# Variants of an antibody Fv against a fungal protein with a methyltransferase DNA-binding domain

The target was a protein from Pezizomycotina fungi that contains a methylated-DNA-[protein]-cysteine S-methyltransferase DNA-binding domain.

Target sequence: MPRTDEAEWWFNAVYEAVREIPPGCVTSYGHIALLLGYPKRPRQVGVCLKHLPAEEGEDFFHSGNVPWQRVVNSKGMVSHRGPGSAERQAEALRAEGVEVQSDSMGEFYVDVARYGWFPDRLPSEVLEEDAEEEEEV

Starting Fv: VH: QVQLVQSGAEVKKPGASVKVSCKAFGYLFLVETFHWVRQAPGQGLEWVGWIVMNYDVLRYAQKFQGRVTMTRDTSISTAYMELSRLRSDDTAVYYCARAGYDEDSLDVSWGQGTMVTVSS VL: DIQMTQSPSSVSASVGDRVTIACQASQYINDALNWYQQRPGKAPQLLIYAADKLASGVPSRFSGSGSGTDFTLTINSLQPEDFATYYCQQDYSEEDTFGGGTKLEIK

Predicted structure:
Amino acid sequence: MPRTDEAEWWFNAVYEAVREIPPGCVTSYGHIALLLGYPKRPRQVGVCLKHLPAEEGEDFFHSGNVPWQRVVNSKGMVSHRGPGSAERQAEALRAEGVEVQSDSMGEFYVDVARYGWFPDRLPSEVLEEDAEEEEEV
Amino acid sequence: QVQLVQSGAEVKKPGASVKVSCKAFGYLFLVETFHWVRQAPGQGLEWVGWIVMNYDVLRYAQKFQGRVTMTRDTSISTAYMELSRLRSDDTAVYYCARAGYDEDSLDVSWGQGTMVTVSS
Amino acid sequence: DIQMTQSPSSVSASVGDRVTIACQASQYINDALNWYQQRPGKAPQLLIYAADKLASGVPSRFSGSGSGTDFTLTINSLQPEDFATYYCQQDYSEEDTFGGGTKLEIK
């Protein structure tokens, strides 16, 4: 099903925001939604990440250039985005030096107090404002 | 589990202002939205606005734009709604509700409501 | 502004009945529709979010369906505690518009 212009904007905005998460950090679906100005849309952030194309295609945004692994829920829990996805996310986070714990039920958790990244604004927005102020002066 | 406790009932004259508080007890996530919803006697629910607790993000219903101010004090986990230039049709129970939006869940907790009566 | 129209405004039913309540949005809202239950003298409680997802602790006799503009809440095997007023509410836009409510009364 082809995306509308609004849906395509949203997918691109989410992928661009996720690319700003520093290595070795995690944030939440809710915080990405907040940074984009839509705090009620964490589920729609999850939809974008669930549908992130594999690297082998011709899509501009894909699993190789969007750090999908750095997004967890508000409790630090790794989501099930498809078969085997939680295990792959845990592996990807561990490769970045993020500790990922598992419970007796097989769910994966990250300590968001230790690894969380929760800025008030996207770094790219701060840099744009600084550049505009210097240009005016 | 989050509990919300609102300030007590208020009786006001037309033209006055009222400020209702909503204090949260329990764990709060960084991105939680506090909604204000009112209900006139015998009537349905009417959304007034929402504010995010830890960030400067809010929205007011168009009907209340210019008369409502929503604020928060994160140090005491309290949200506030102030409604000015009161008139008799502002008589209602005012609820706060905390909505925790997450990827695969929505958790909503409600305060007990604050009756605001506007009469001459 | 998105207007939400509920029907019927009231319905009479007996314990054990199946009840369906409709909600219609004035424009496309995807699946961004919530259902609330309000018992007399109490604050509302969330039943359904994202059109068809049960909120925590809500009995499975409640279900929601629909997308776009037309939504339904269904209560299977009505219980005495289900006699309340039900509201739909959209959260697609930055405003959170409620429907007018449907009062469910015991027959």
């Amino acid at each position: 099903m082809p995306r509308t212009d609004e849906a395509e904007w949203w997918f691109n905005a989410v992928y661009e925001a996720v690319r700003e998460i520093p290595p070795g950090c995690v944030t939440s679906y809710g915080h990405i939604a907040l940074l984009l100005g839509y705090p009620k849309r964490p589920r729609q952030v999850g939809v974008c990440l669930k549908h992130l194309p594999a690297e082998e295609g011709e899509d501009f945004f894909h699993s190789g250039n969007v750090p999908w692994q750095r997004v967890v829920n508000s409790k630090g829990m790794v989501s099930h985005r498809g078969p085997g996805s939680a295990e792959r996310q845990a592996e990807a986070l561990r490769a970045e030096g993020v500790e990922v714990q598992s419970d007796s039920m097989g769910e994966f958790y990250v300590d968001v107090a230790r690894y969380g990244w929760f800025p008030d604004r996207l770094p790219s927005e701060v840099l744009e404002e600084d550049a505009e102020e210097e240009e005016e002066v | 589990q989050v509990q919300l406790v609102q300030s007590g009932a208020e009786v006001k004259k037309p033209g006055a202002s009222v400020k209702v508080s909503c204090k949260a007890f329990g764990y709060l996530f960084l991105v939680e939205t506090f909604h204000w919803v009112r209900q006139a006697p015998g009537q349905g629910l009417e959304w007034v606005g929402w504010i995010v607790m830890n960030y400067d993000v809010l929205r007011y219903a168009q009907k209340f734009q210019g008369r409502v101010t929503m604020t928060r004090d994160t140090s005491i986990s309290t949200a506030y709604m102030e409604l000015s230039r009161l008139r008799s049709d502002d008589t209602a129970v005012y609820y706060c509700a905390r909505a925790g939006y997450d990827e695969d869940s929505l958790d909503v907790s409600w305060g007990q409501g604050t009756m605001v009566t506007v009469s001459s | 502004d998105i207007q939400m129209t509920q029907s019927p405004s009231s319905v009479s039913a007996s314990v054990g009945d199946r009840v369906t309540i409709a909600c219609q949005a004035s424009q496309y809202i995807n699946d961004a529709l919530n259902w609330y239950q309000q018992r007399p003298g109490k604050a509302p409680q969330l039943l359904i979010y994202a059109a068809d997802k049960l909120a925590s602790g809500v009995p499975s006799r409640f279900s929601g369906s629909g997308s776009g503009t037309d939504f339904t809440l269904t209560i299977n095997s009505l219980q005495p505690e289900d006699f309340a007023t039900y509201y739909c509410q959209q959260d697609y836009s930055e405003e959170d518009t409620f429907g007018g409510g449907t009062k469910l009364e015991i027959k």

The site combined a helical surface bearing Tyr29, His31 and Leu34, a basic stretch from Pro39 to Arg43, and loops carrying Asn73 to Ser79, Phe118 and Asp120. Antibody residues are marked VH or VL, and unmarked ones belong to the target. Numbering is sequential along each chain. All structures and outcomes here were predicted by computation, and none was tested experimentally.

## VH Val52Glu

VH Val52, in CDR-H2, rested against Leu34 and Pro39. With glutamate in its place, the target was predicted to be engaged far less well than by the starting Fv, which remained the current lead.

The glutamate still reached Leu34 but lost Pro39, and VH Val31 came off Leu34. A new contact between VL Glu94 and Tyr38 did not compensate. The likely cost was stripping water from a carboxylate beside two nonpolar side chains.

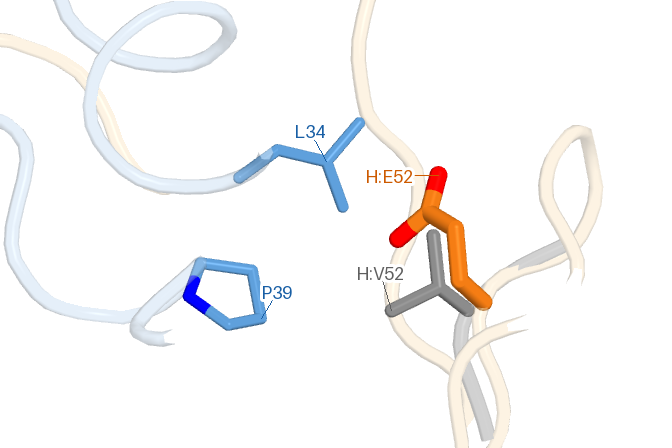
VH Val52Glu beside Leu34 and Pro39, with the old side chain gray, the new one orange and target residues blue. Each close-up shows one of several predicted models, with close polar atoms joined by dashes; the description keeps to bonds found in a majority of the models.

## VH Met53Phe

VH Met53, also in CDR-H2, had no consistent contact with the target. The predicted affinity conferred by phenylalanine exceeded that of the starting Fv, and this variant became the current lead.

The ring made no stable contact either, although VH Asp102 now lay snugly against Ser74. Phenylalanine may have steadied the antibody's own loops, but the contacts did not establish this.

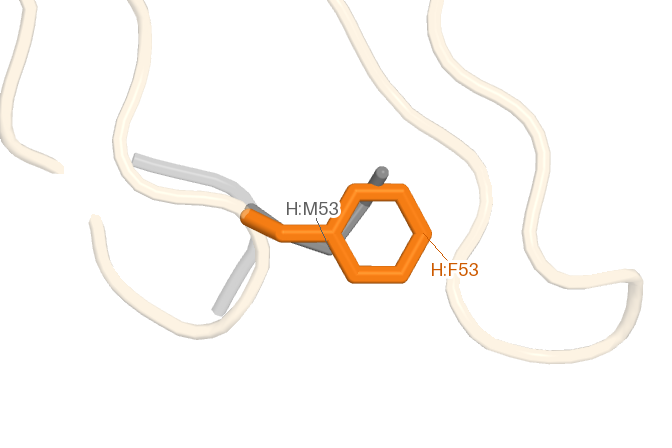
VH Met53Phe, with no target residue near enough to draw.

## VL Asn30Asp

VL Asn30, in CDR-L1, had no regular partner on the target. Replacing it with aspartate left predicted affinity about where it was, and the change was not kept.

The aspartate found no partner, and the packing between VH Asp102 and Ser74 lapsed. Even at a basic site, an added negative charge apparently offered little when it paired with nothing.

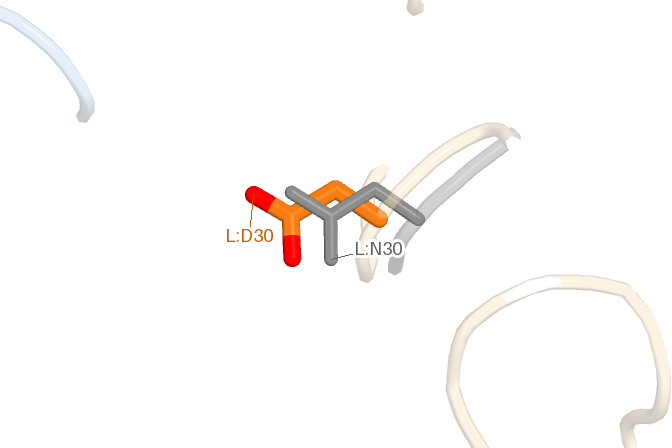
VL Asn30Asp, with no target residue within drawing range.

## VL Tyr92Phe

VL Tyr92, in CDR-L3, only grazed Arg41. With phenylalanine there, the modelled Fv engaged the target about as well as the current lead, which was retained.

The new residue formed a backbone hydrogen bond to Arg41, VH Trp50 gained contact with Lys40, and VH Val31 lost His31. The tyrosine hydroxyl seemed dispensable, as would be expected where the main chain does the bonding.

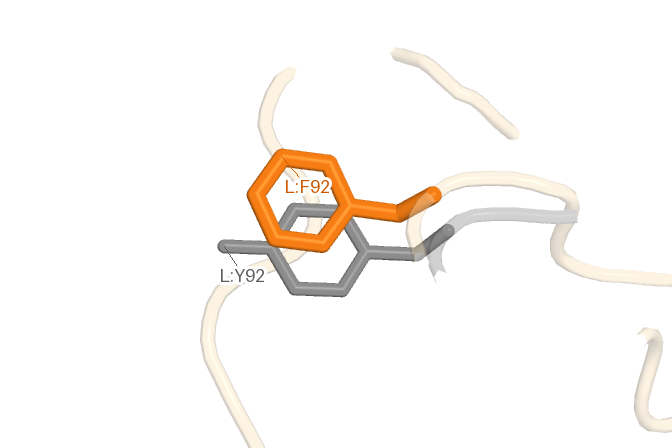
VL Tyr92Phe, with no target residue close enough to appear.

## VH Val57Ile

VH Val57, in CDR-H2, leaned on Leu34. The computed affinity with isoleucine roughly equalled that of the current lead, so valine stayed.

Isoleucine met the same leucine, while VH Asp102 lost its packing against Ser74. The extra carbon reached no new residue and probably buried little useful surface.

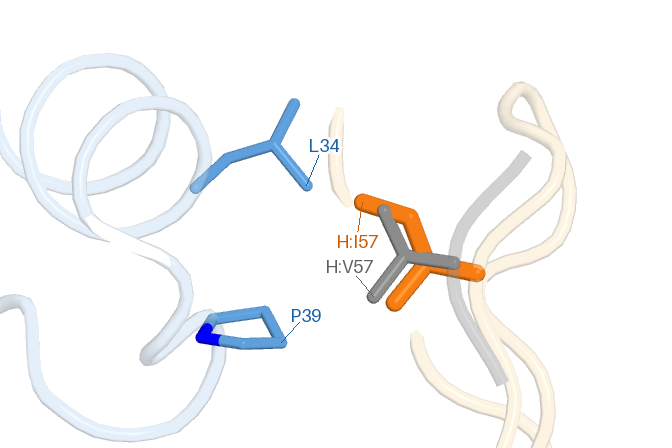
VH Val57Ile beside Leu34 and Pro39.

## VL Ser93Gly

VL Ser93, in CDR-L3, made a backbone hydrogen bond to Lys40. Glycine left the expected affinity essentially unchanged and was not carried forward.

The bond survived, presumably because it needed no side chain. Elsewhere, VL Asp96 gained packing against Lys40, while VH Val31 lost His31 and VH Asp102 lost Asn73.

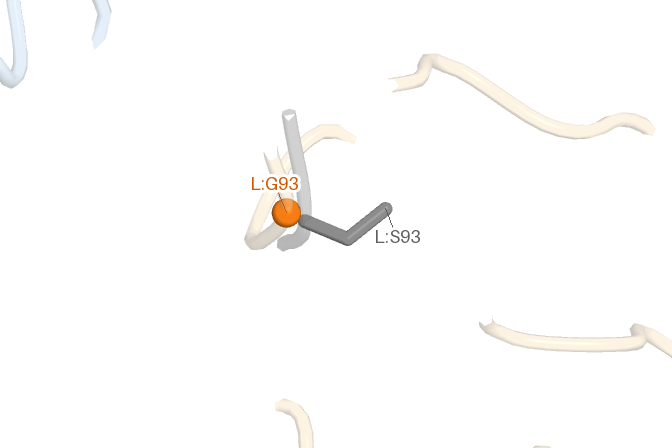
VL Ser93Gly, with no target residue near enough to show.

## VH Phe29Ser

VH Phe29, in CDR-H1, lay across Ser74 and Lys75. With serine in place, the target was predicted to be engaged about as well as by the current lead, and phenylalanine was retained.

Serine only brushed Ser74. Packing also disappeared between VH Val31 and His31, VH Tyr55 and Asp120, and VH Asp102 and Ser74. The contacts did not explain why so much could go at so little cost.

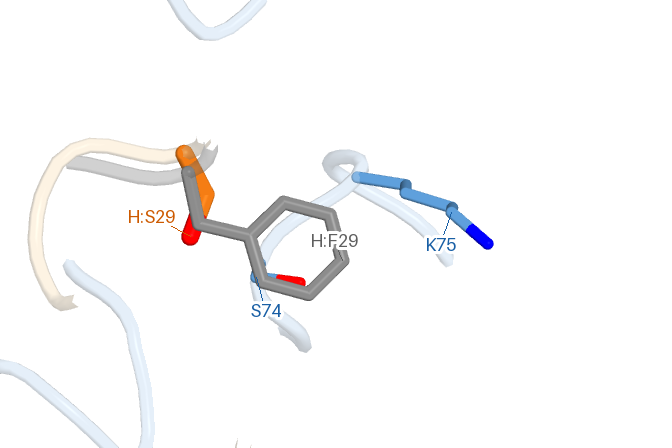
VH Phe29Ser beside Ser74 and Lys75.

## VH Glu32Asp

VH Glu32, in CDR-H1, made no lasting contact with the target. The predicted affinity conferred by aspartate surpassed that of the current lead, and the replacement was carried forward alongside VH Met53Phe.

Aspartate likewise had no steady partner on the target. VH Trp50 gained Lys40, and VH Asp102 lost its packing against Ser74 while keeping its hydrogen bonds. Since the charge was unchanged, the shorter side chain may have fitted the antibody's loops better, but the cause remained unclear.

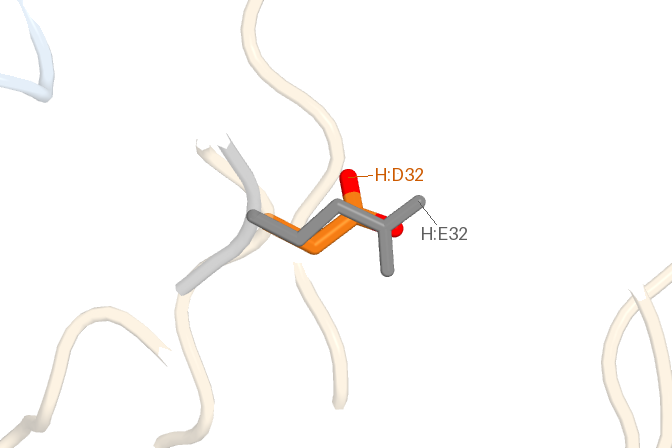
VH Glu32Asp, with no target residue close enough to draw.

## VH Phe29Val

In the current lead, VH Phe29 still covered Ser74 and Lys75. Valine made no appreciable difference to predicted affinity and was not adopted.

It kept the contact with Ser74 and gave up Lys75. Together with the serine variant, this suggested that the aromatic ring contributed little net binding energy despite sitting in the interface.

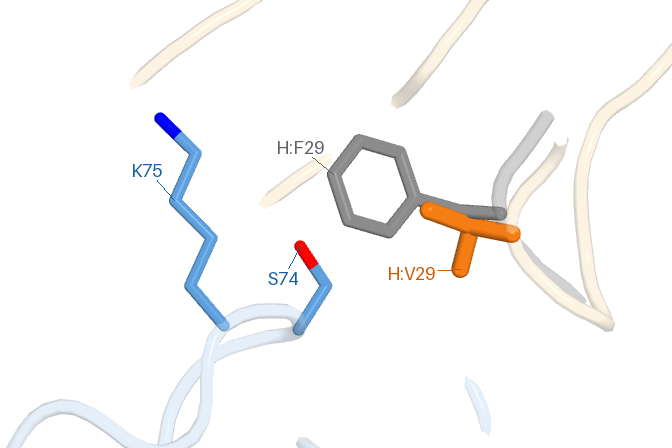
VH Phe29Val beside Ser74 and Lys75.

## VH Tyr101Glu

VH Tyr101, in CDR-H3, sat against Lys40 and Pro42. With glutamate in place, the modelled Fv engaged the target less well than the current lead, so tyrosine stayed.

Glutamate kept Pro42 but lost Lys40 and formed no salt bridge. A backbone hydrogen bond from VL Tyr92 to Arg41 also went, although VH Asp102 regained packing against Ser74. A broad ring probably suited the proline and the lysine's hydrocarbon stem better than a carboxylate did.

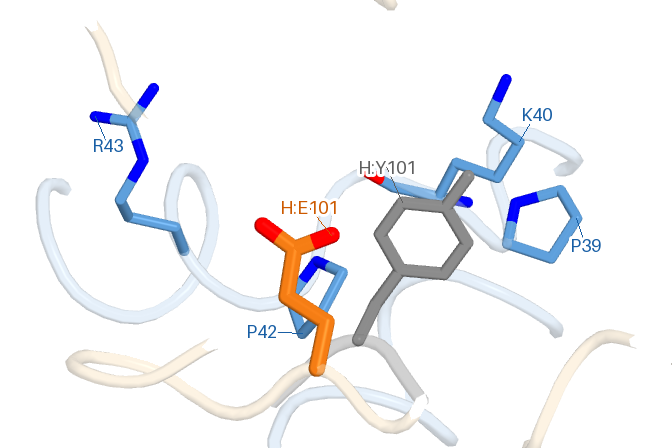
VH Tyr101Glu beside Pro39, Lys40, Pro42 and Arg43.

## VH Tyr101Ser

The same VH Tyr101, lying against Lys40 and Pro42, was next replaced by serine. The computed affinity trailed that of the current lead, which was again retained.

Serine scarcely reached Pro42 and missed Lys40, though VH Asp102 again closed against Ser74. Because both a neutral and an acidic replacement fell short, loss of the ring's surface was the simplest shared explanation.

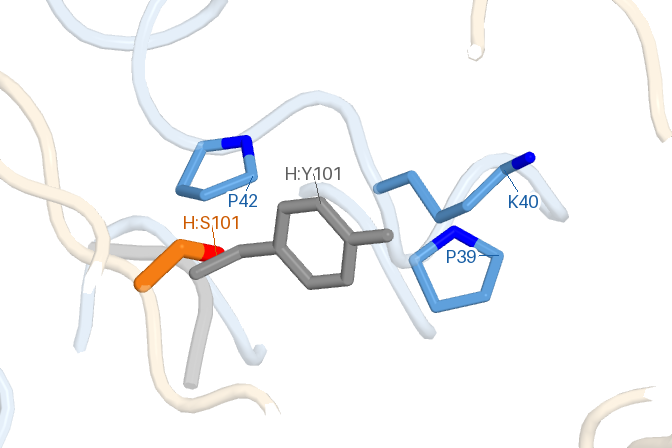
VH Tyr101Ser beside Pro39, Lys40 and Pro42.

## VH Asp102Pro

VH Asp102, in CDR-H3, hydrogen-bonded to both the backbone and the side chain of Ser74. Proline greatly weakened predicted affinity and was discarded.

It made only glancing contact with Asn73, Ser74 and Lys75, and the Fv shifted on the target. VH Tyr101 lost Lys40, and VH Glu103 lost its hydrogen bond to Ser79. Proline both removes the carboxylate and restricts the backbone, and either effect could have unseated the loop.

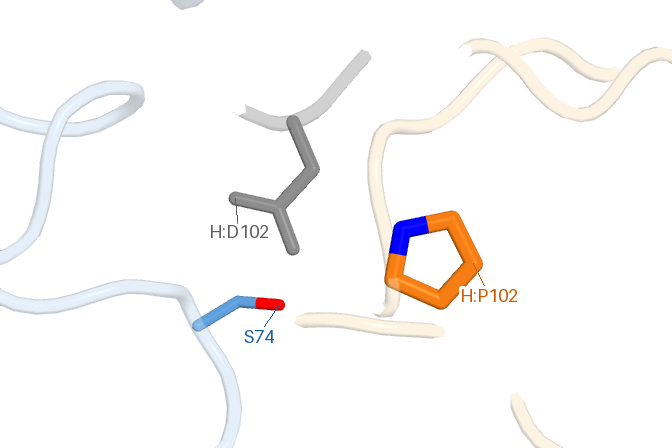
VH Asp102Pro beside Ser74, with the previous Fv superposed on the new pose.

## VH Val31Met

VH Val31, in CDR-H1, nestled against Gly30 and Leu34 in the current lead. With methionine there, the target was predicted to be engaged far more poorly, and valine was kept.

Methionine touched both residues and His31 as well, but VH Phe29 came away from Ser74. A helix surface at a glycine allows close approach, so the longer side chain may have propped the loop away despite touching more residues.

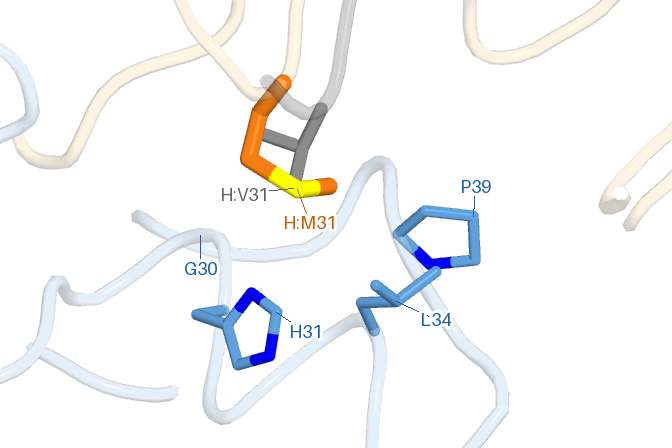
VH Val31Met beside Gly30, His31, Leu34 and Pro39.

## VH Gly100His

VH Gly100, in CDR-H3, had no persistent contact with the target. The predicted affinity conferred by histidine exceeded that of the current lead, and this variant took its place.

Histidine formed a hydrogen bond to Ser74, which VH Asp102 already held. The gain plausibly came from giving that serine a second polar partner without displacing the first.

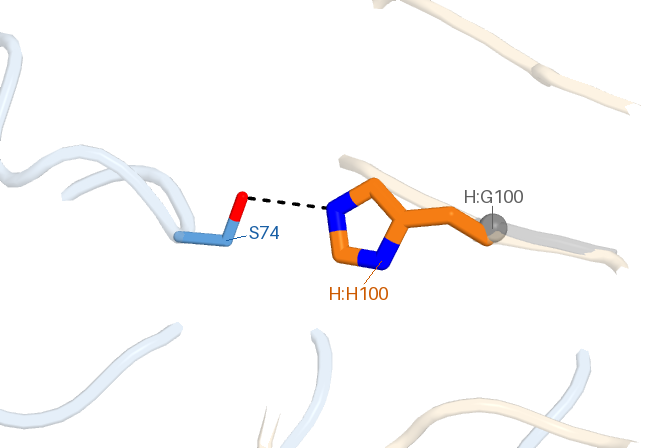
VH Gly100His beside Ser74.

## VH Met53Phe, Glu32Asp and Gly100His together

The best design overall carried these three VH replacements and was predicted to bind far better than the starting Fv, with a confidently modelled interface.

Final Fv: VH: QVQLVQSGAEVKKPGASVKVSCKAFGYLFLVDTFHWVRQAPGQGLEWVGWIVFNYDVLRYAQKFQGRVTMTRDTSISTAYMELSRLRSDDTAVYYCARAHYDEDSLDVSWGQGTMVTVSS VL: DIQMTQSPSSVSASVGDRVTIACQASQYINDALNWYQQRPGKAPQLLIYAADKLASGVPSRFSGSGSGTDFTLTINSLQPEDFATYYCQQDYSEEDTFGGGTKLEIK

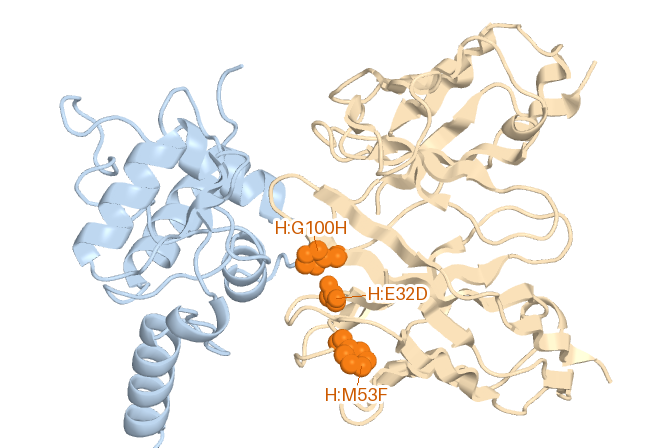
The whole final complex, with the target pale blue, the Fv pale orange and the side chains that differ from the start as orange spheres.

## What this target wants from a binder

The predictions favored a polar grip on the loop around Ser74, with VH His100 and VH Asp102 bonding to that serine and VH Glu103 to Ser79. Against Leu34 they favored compact nonpolar side chains at VH Val31 and VH Val52, and against Lys40 and Pro42 the aromatic ring of VH Tyr101. Phenylalanine at VH 53 and aspartate at VH 32 were preferred, apparently for indirect reasons.

Salt bridges from VL Asp31 to Arg43 and VL Asp96 to Lys40 also featured in the modelled interface, as did packing by VH Leu30, VH Trp50 and VH Tyr55, though none of these positions was varied. VH 29, VH 57, VL 30, VL 92 and VL 93 tolerated the replacements tried without benefiting.

The predictions disfavored trading the VH 101 ring for a smaller polar side chain. They argued most strongly against glutamate at VH 52, the longer methionine at VH 31 and proline at VH 102.